# Exploring substitutions in a minibinder against NusB

The starting design is an 85-residue minibinder that lays its second and third helices against the transcription antitermination protein NusB from a Rhodospirillaceae bacterium. Every structure and every verdict on binding here is computed, not measured.

Target sequence: MTNNRRQRQLARLAAVQALFQLEANGQTAASVIHEFKEFRLNQATREQEVTSVDRALFSQIVASVDREIRELDTKIEGVLVGGWTILRLDPTSRALLRAACFELKGSSVPARVIIKEYVDIAGGFGGKEETAFVNAALDTLARKIRQEEMSKRAEEGG

Starting design: SKLEEAEEALKKAEEAFDKLEKNPSRENFKEFYKRLNELEDALEEASDEADDDDDDDDDKEIIREMRRQMMKYIALAGTYYQIIQ

The two are predicted to dock like this:
């Protein structure tokens, strides 16, 4: 794994944690971003090894999700079964889907990479059923948001 | 084992949170976040070790439970951040 990919992976995890936190306790996005930048993003290891978090990606995800939350929730609810609102989801899954939906909408990163990264995060918190749910939801979101890219993927046979 | 190290890191984070809860101060807050960051590193290492050992689904579930507990502490920490500013 390249250093840049590691830094982006850590940024996505931190963003999910920050989005969960601000929803749980009512902090503003600016406040939680400042808190994370001060205390969470420079994770010195026990051996003084510094694994840098991609701070720009972290801030972009948290601030953009907060700013665009109504649009993102509408898109996510469009792929939930049974007419579920997003508020019926587990709070960690909700934060995760919001972050992933933003990246699918606004990033040049391939959809399959975005899905893989967020499914990996989901697997760290939830069991097999929760991870499978996240994977299915993100695949459906990607098919709606990234229609051109997903059509080419199917034609090439993966 | 890396799982045992992660369990120890969680205990230390819980002890630091207890101190923060009893005495909300910037020093106790910094200590708590230090322990949270160490816990996150330890959980990642435990996950890597469990993935290398293909037959350890029980360890993976223990790691997931610790991560869920860590998320609850993260949310609680933000409450104290607002107090000590």
């Amino acid at each position: 794994m390249t250093n840049n990919r590691r830094q982006r992976q850590l940024a996505r995890l931190a963003a999910v944690q920050a989005l969960f936190q601000l929803e749980a306790n009512g902090q503003t996005a600016a406040s939680v971003i400042h808190e994370f930048k001060e205390f969470r993003l420079n994770q010195a290891t026990r051996e003084q090894e510094v694994t840098s978090v991609d701070r720009a990606l972290f801030s972009q995800i948290v601030a953009s999700v907060d700013r665009e939350i109504r649009e993102l929730d509408t898109k996510i609810e469009g792929v939930l079964v049974g007419g579920w609102t997003i508020l019926r989801l587990d709070p960690t899954s909700r934060a995760l889907l919001r972050a992933a939906c933003f990246e699918l909408k606004g990033s040049s990163v391939p959809a399959r990479v975005i899905i893989k990264e967020y499914v990996d995060i989901a697997g760290g918190f939830g069991g097999k059923e929760e991870t499978a749910f996240v994977n299915a939801a993100l695949d459906t979101l990607a098919r709606k948001i990234r229609q051109e890219e997903m059509s080419k993927r199917a034609e090439e046979g993966g | 084992s890396k799982l045992e190290e992660a369990e120890e890191a969680l205990k230390k984070a819980e002890e630091a949170f207890d101190k923060l809860e009893k005495n909300p101060s910037r020093e106790n807050f910094k200590e708590f976040y230090k322990r949270l960051n160490e816990l996150e590193d330890a959980l990642e290492e435990a996950s890597d070790e469990a993935d290398d050992d293909d037959d350890d689904d029980d360890d993976k579930e223990i790691i997931r439970e610790m991560r869920r507990q860590m998320m609850k502490y993260i949310a609680l920490a933000g409450t104290y951040y607002q107090i000590i500013q």

On binder helix 2, F29, K30 and Y33 gather around target F39, while E40 pairs with target R40. On helix 3, M71 rests against target Q17, F20 and F125, and R64 reaches the backbone of target G123 and G126.

Each candidate is compared with the template, the best design so far. Residues belong to the binder unless marked as the target's.

## E40N/D41R/Y81F

Besides its salt bridge, E40 hydrogen-bonds to target Q17 and Q43. D41 grazes target A44 and T45, and Y81 hydrogen-bonds to target H34.

The candidate ranks far lower, with no reliable pose. Shortening residue 40, reversing a charge and removing the tyrosine hydroxyl could each contribute.

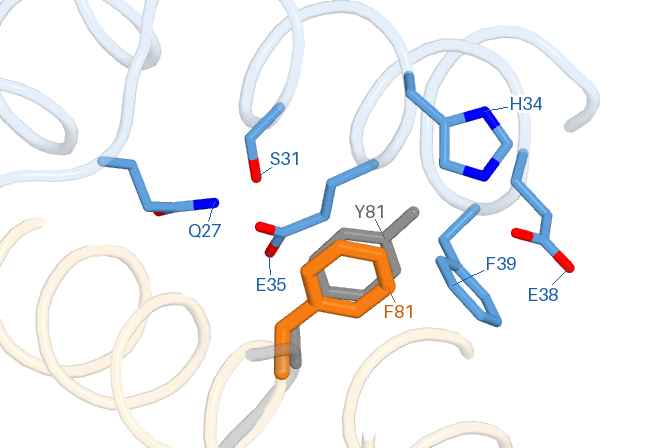
Y81F beside target H34, E35 and F39, with the old side chain gray, the new one orange and target residues blue. These views use one predicted model apiece and draw its polar contacts as dashes; the discussion ignores those that don't recur across predictions.

## D41R/E44Y/M71H

D41 lies at the rim, E44 has no steady partner, and M71 touches target Q17, F20 and F125.

This combination also ranks far lower and cannot be placed with confidence. Histidine may be too polar for the aromatic patch, although D41R, shared with the previous candidate, is equally suspect.

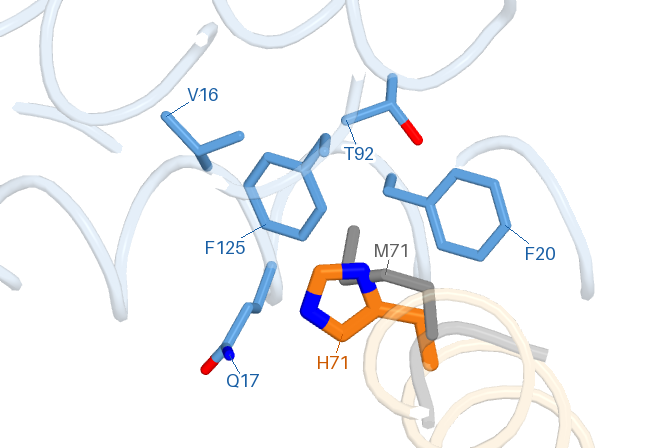
M71H among target Q17, F20 and F125.

## D41P/R68K/A75N

D41 is peripheral, R68 hydrogen-bonds to the backbone of target F125, and A75 meets target F20 while its backbone bonds to target N25.

The ranking drops sharply. N75 still touches target F20, but both bonds disappear, as do those of R64. Proline may distort helix 2, and lysine may not reproduce arginine's bonding geometry.

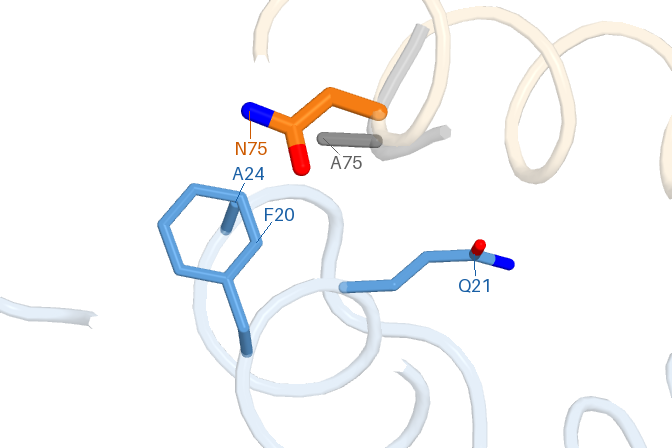
A75N near target F20, Q21 and A24.

## E40K/R64Q/R67M

E40 pairs with target R40, R64 holds the target backbone at G123 and G126, and R67 lies over target G124 and F125.

The result ranks far below the template. Q64 disengages, and K40 and M67 make only glancing contact. Likely costs are the lost backbone bonds and a positive charge facing target R40.

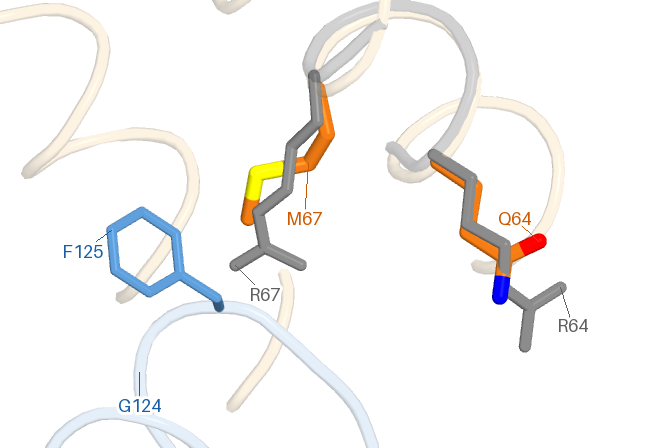
R64Q/R67M by target G124 and F125, with the old binder laid onto the new pose.

## E40Q/R67V/I74M

E40 bonds to target Q17, R40 and Q43, R67 covers target G124 and F125, and I74 touches target Q21.

This candidate ranks higher and becomes the template. Q40 hydrogen-bonds to target Q17 and R40, V67 meets target F125, and M74 meets target Q17. Glutamine apparently preserves enough polar bonding without a charge, while valine suits an aromatic neighbor, but no single substitution can take the credit.

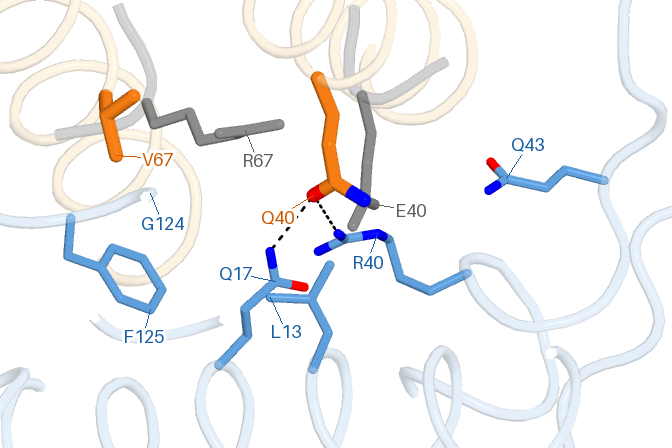
E40Q/R67V with target Q17, R40 and F125.

## D54G/M71F

D54 sits in a loop with no steady target contact, while M71 lies against target Q17, F20 and F125.

The pair ranks higher, and both substitutions carry forward. F71 contacts target Q17, F20 and T92, and nearby M74 gains target F36. A rigid ring plausibly fills this patch better, though the loop glycine may also contribute.

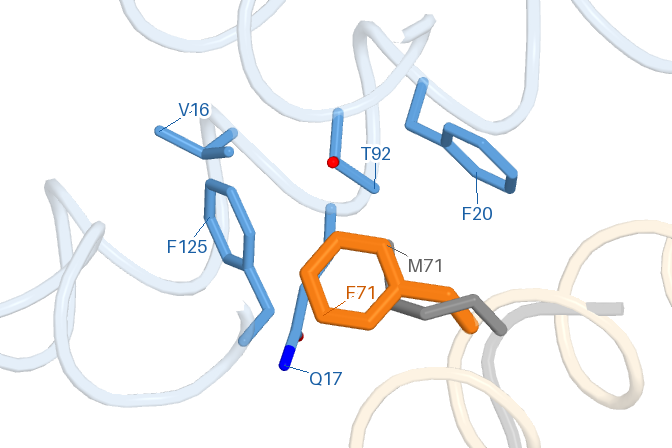
M71F among target Q17, F20, T92 and F125.

## L36I/D57E/I63V

L36 leans on target R40, whereas D57 and I63 have no lasting partners across the interface.

Ranking higher, this candidate takes over as the template. I36 only brushes target R40, E57 grazes target K128, and V63 stays uninvolved. Y81 gains packing against target H34, but the contacts do not clearly explain the improvement.

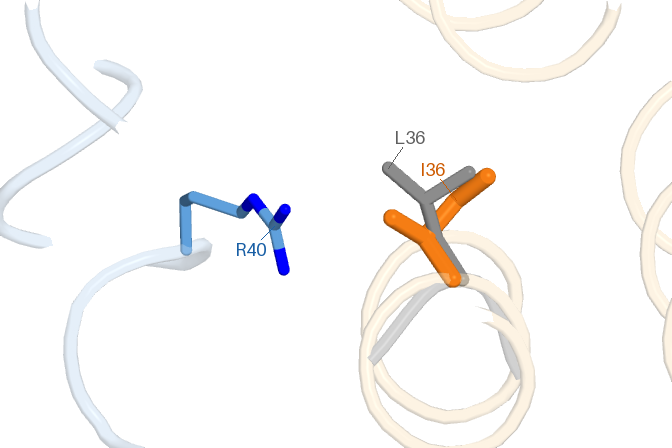
L36I beside target R40.

## Y33E/F71S

Y33 hydrogen-bonds to target E35 and lies against target F39 and R40. F71 occupies the patch around target F20.

The candidate falls far below the template, and no trustworthy pose emerges. Removing both rings probably strips away packing, and E33 may repel target E35.

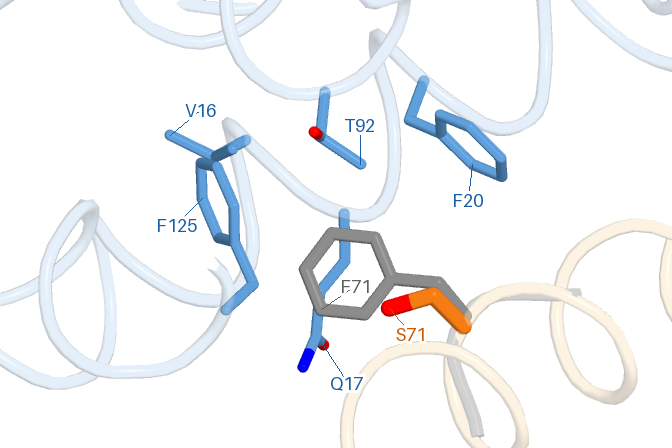
F71S laid onto the earlier design's pose, near target Q17, F20 and T92.

## Y33I/Q40V/M70Q

Y33 bonds to target E35, Q40 bonds to target Q17 and R40, and M70 skims target Q17.

This set ranks lower. I33 keeps target F39 and R40 but loses target E35, and V40 loses contact. Q70 adds a hydrogen bond to target Q17, apparently too little to replace those removed.

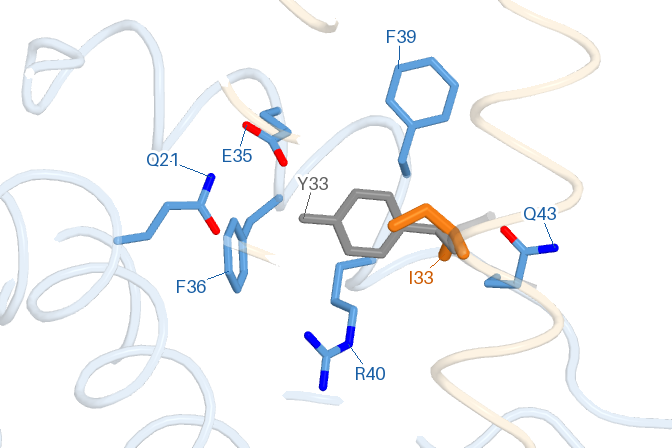
Y33I against target E35, F39 and R40.

## R26F/A75F/Y81K

R26 forms a salt bridge with target E38, A75 nestles against target Q21, and Y81 spans target H34, E35, E38 and F39.

A far lower ranking follows, without a dependable pose. Phenylalanine may crowd position 75, while the other substitutions remove a charge pair and a broad aromatic surface.

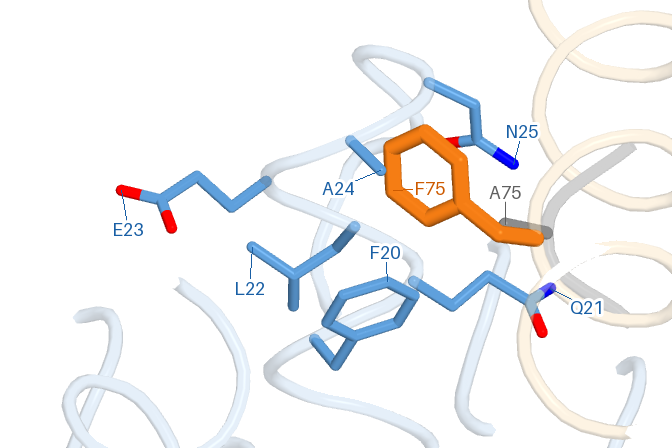
A75F laid onto the earlier design's pose, near target F20, Q21 and N25.

## N37P/E45D/K72R

N37 hydrogen-bonds to target R40, while E45 and K72 lightly touch target R46 and F20, respectively.

The ranking hardly moves, so the template stays. P37 rests on target Q43, D45 forms a salt bridge with target R46, and R72 remains marginal. These gains may offset the lost bond and the strain proline usually brings to a helix.

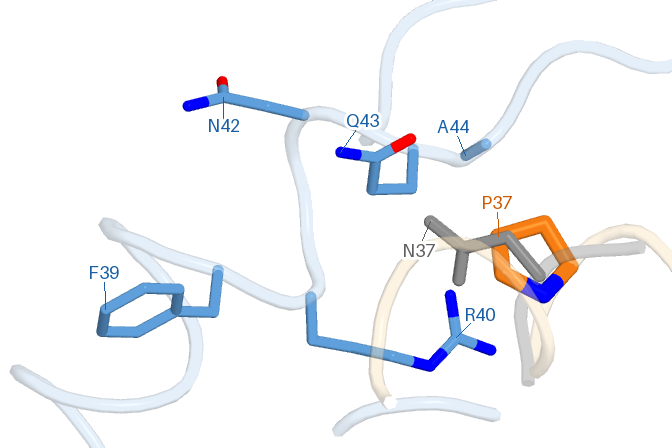
N37P near target R40 and Q43.

## E44L/R64A/A75M

In this template, E44 pairs with target R6. R64 bonds to the backbone of target G123 and G126, and A75 touches target Q21.

The candidate ranks lower. M75 reaches target A24 and N25, but the salt bridge and R64's bonds vanish, and R68 releases target F125. The new packing seems unable to replace these polar anchors.

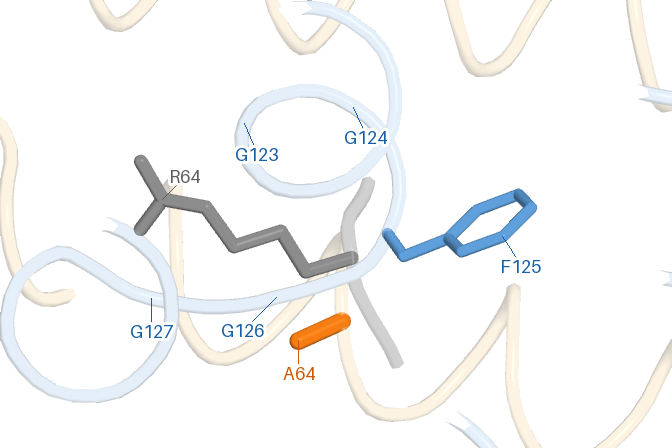
R64A beside target G123 through G127.

## E38Q/E45A/E57D

Binder E38 and E45 skim target R46, and E57 skims target K128.

This candidate ranks about level with the template and is not adopted. None of the new side chains holds a steady contact, suggesting that these rim glutamates contribute little.

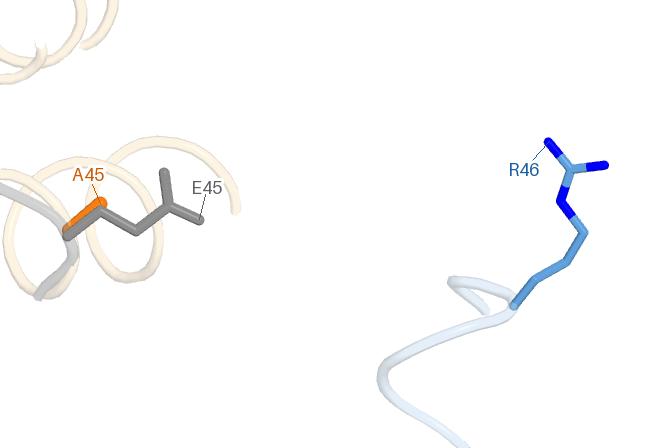
E45A beside target R46.

## K72F/G78Y

K72 grazes target F20, and G78 sits close to target Q21, N25, Q27 and E35.

Together the substitutions rank far lower. F72 stays marginal, while Y78 meets target N25 and Q27 and hydrogen-bonds to target S31. However, R68, T79 and Y81 all lose packing, so the added ring may wedge helix 3 away.

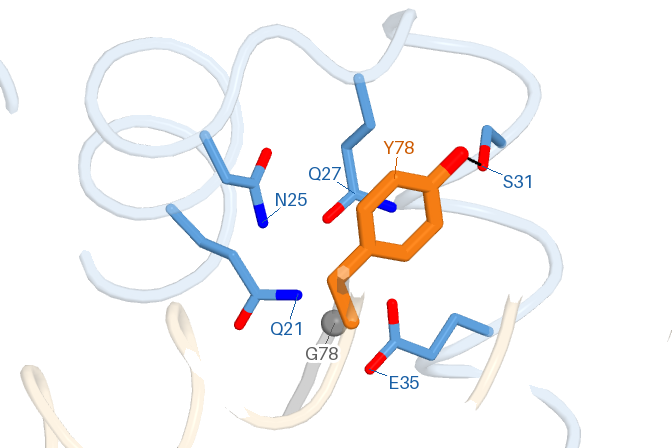
G78Y among target N25, Q27 and S31.

## Y33V/A42Y/A75H

Y33 engages target E35, F39 and R40, A42 brushes target R46, and A75 rests on target Q21.

The result is a much lower rank. Y42 packs against target R46 and H75 spreads over target F20, Q21 and A24, yet V33 loses target E35, and Y81 and I84 lose packing. The added bulk may displace more useful contacts.

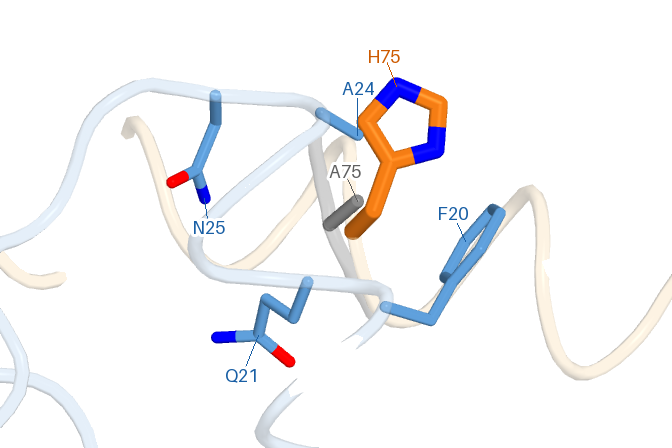
A75H against target F20, Q21 and A24.

## F29T/A75S/G78Q

F29 covers target E35 and F39, while A75 and G78 face target Q21 and N25.

This candidate lands far lower. T29 keeps only target F39, S75 preserves alanine's contacts, and Q78 reaches target N25 and Q27. R68, T79 and Y81 lose the same packing as with K72F/G78Y, which points toward crowding at position 78.

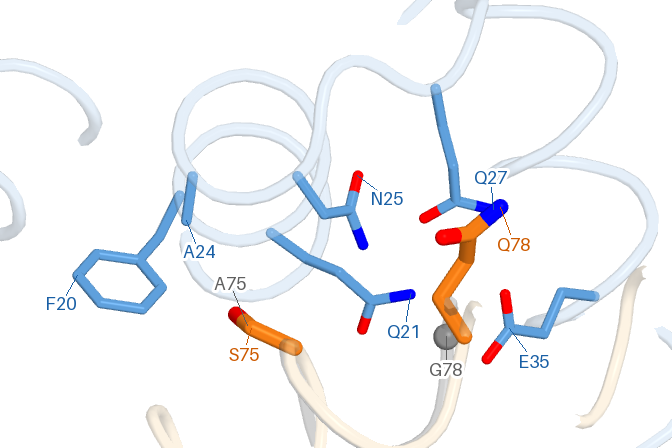
A75S/G78Q near target Q21, N25 and Q27.

## The resulting design

The best design is the template established by L36I/D57E/I63V, which also carries E40Q/R67V/I74M and D54G/M71F. It ranks far higher than the start, with a confidently predicted interface.

Final sequence: SKLEEAEEALKKAEEAFDKLEKNPSRENFKEFYKRINELQDALEEASDEADDDGDDEDDKEIVREMVRQMFKYMALAGTYYQIIQ

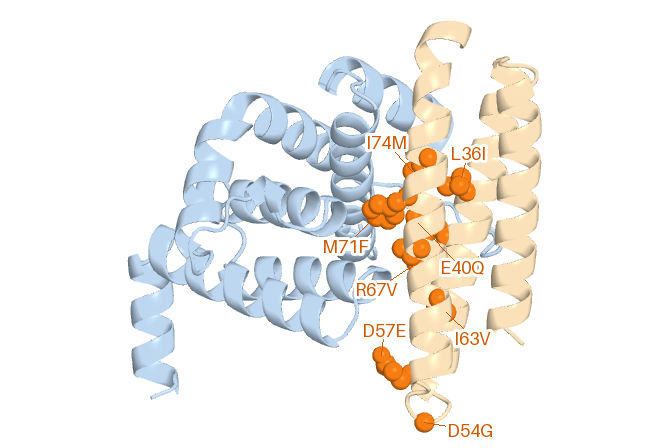
The whole final complex, with the target pale blue, the binder pale orange and side chains that differ from the start as orange spheres.

## What the predictions favor against NusB

Because substitutions always come in groups, preferences at single positions are inferences. On helix 2, the predictions favor aromatic F29 and Y33 against target E35 and F39, with Y81 joining them from helix 3. Position 40 appears to suit a glutamine, long and polar enough to bond with target Q17 and R40.

Along helix 3, they favor hydrophobic V67, F71 and M74 across target F125, F20 and F36, arginines at 64 and 68 to hold the target backbone, and small residues at 75 and 78, where the surfaces approach closely.

Rim positions such as 38 and 45 look tolerant. The predictions disfavor removing the interface rings, placing polar residues at 71, adding positive charge at 40 or 41, shortening R64, and enlarging 75 or 78, even when the larger side chain gains contacts of its own.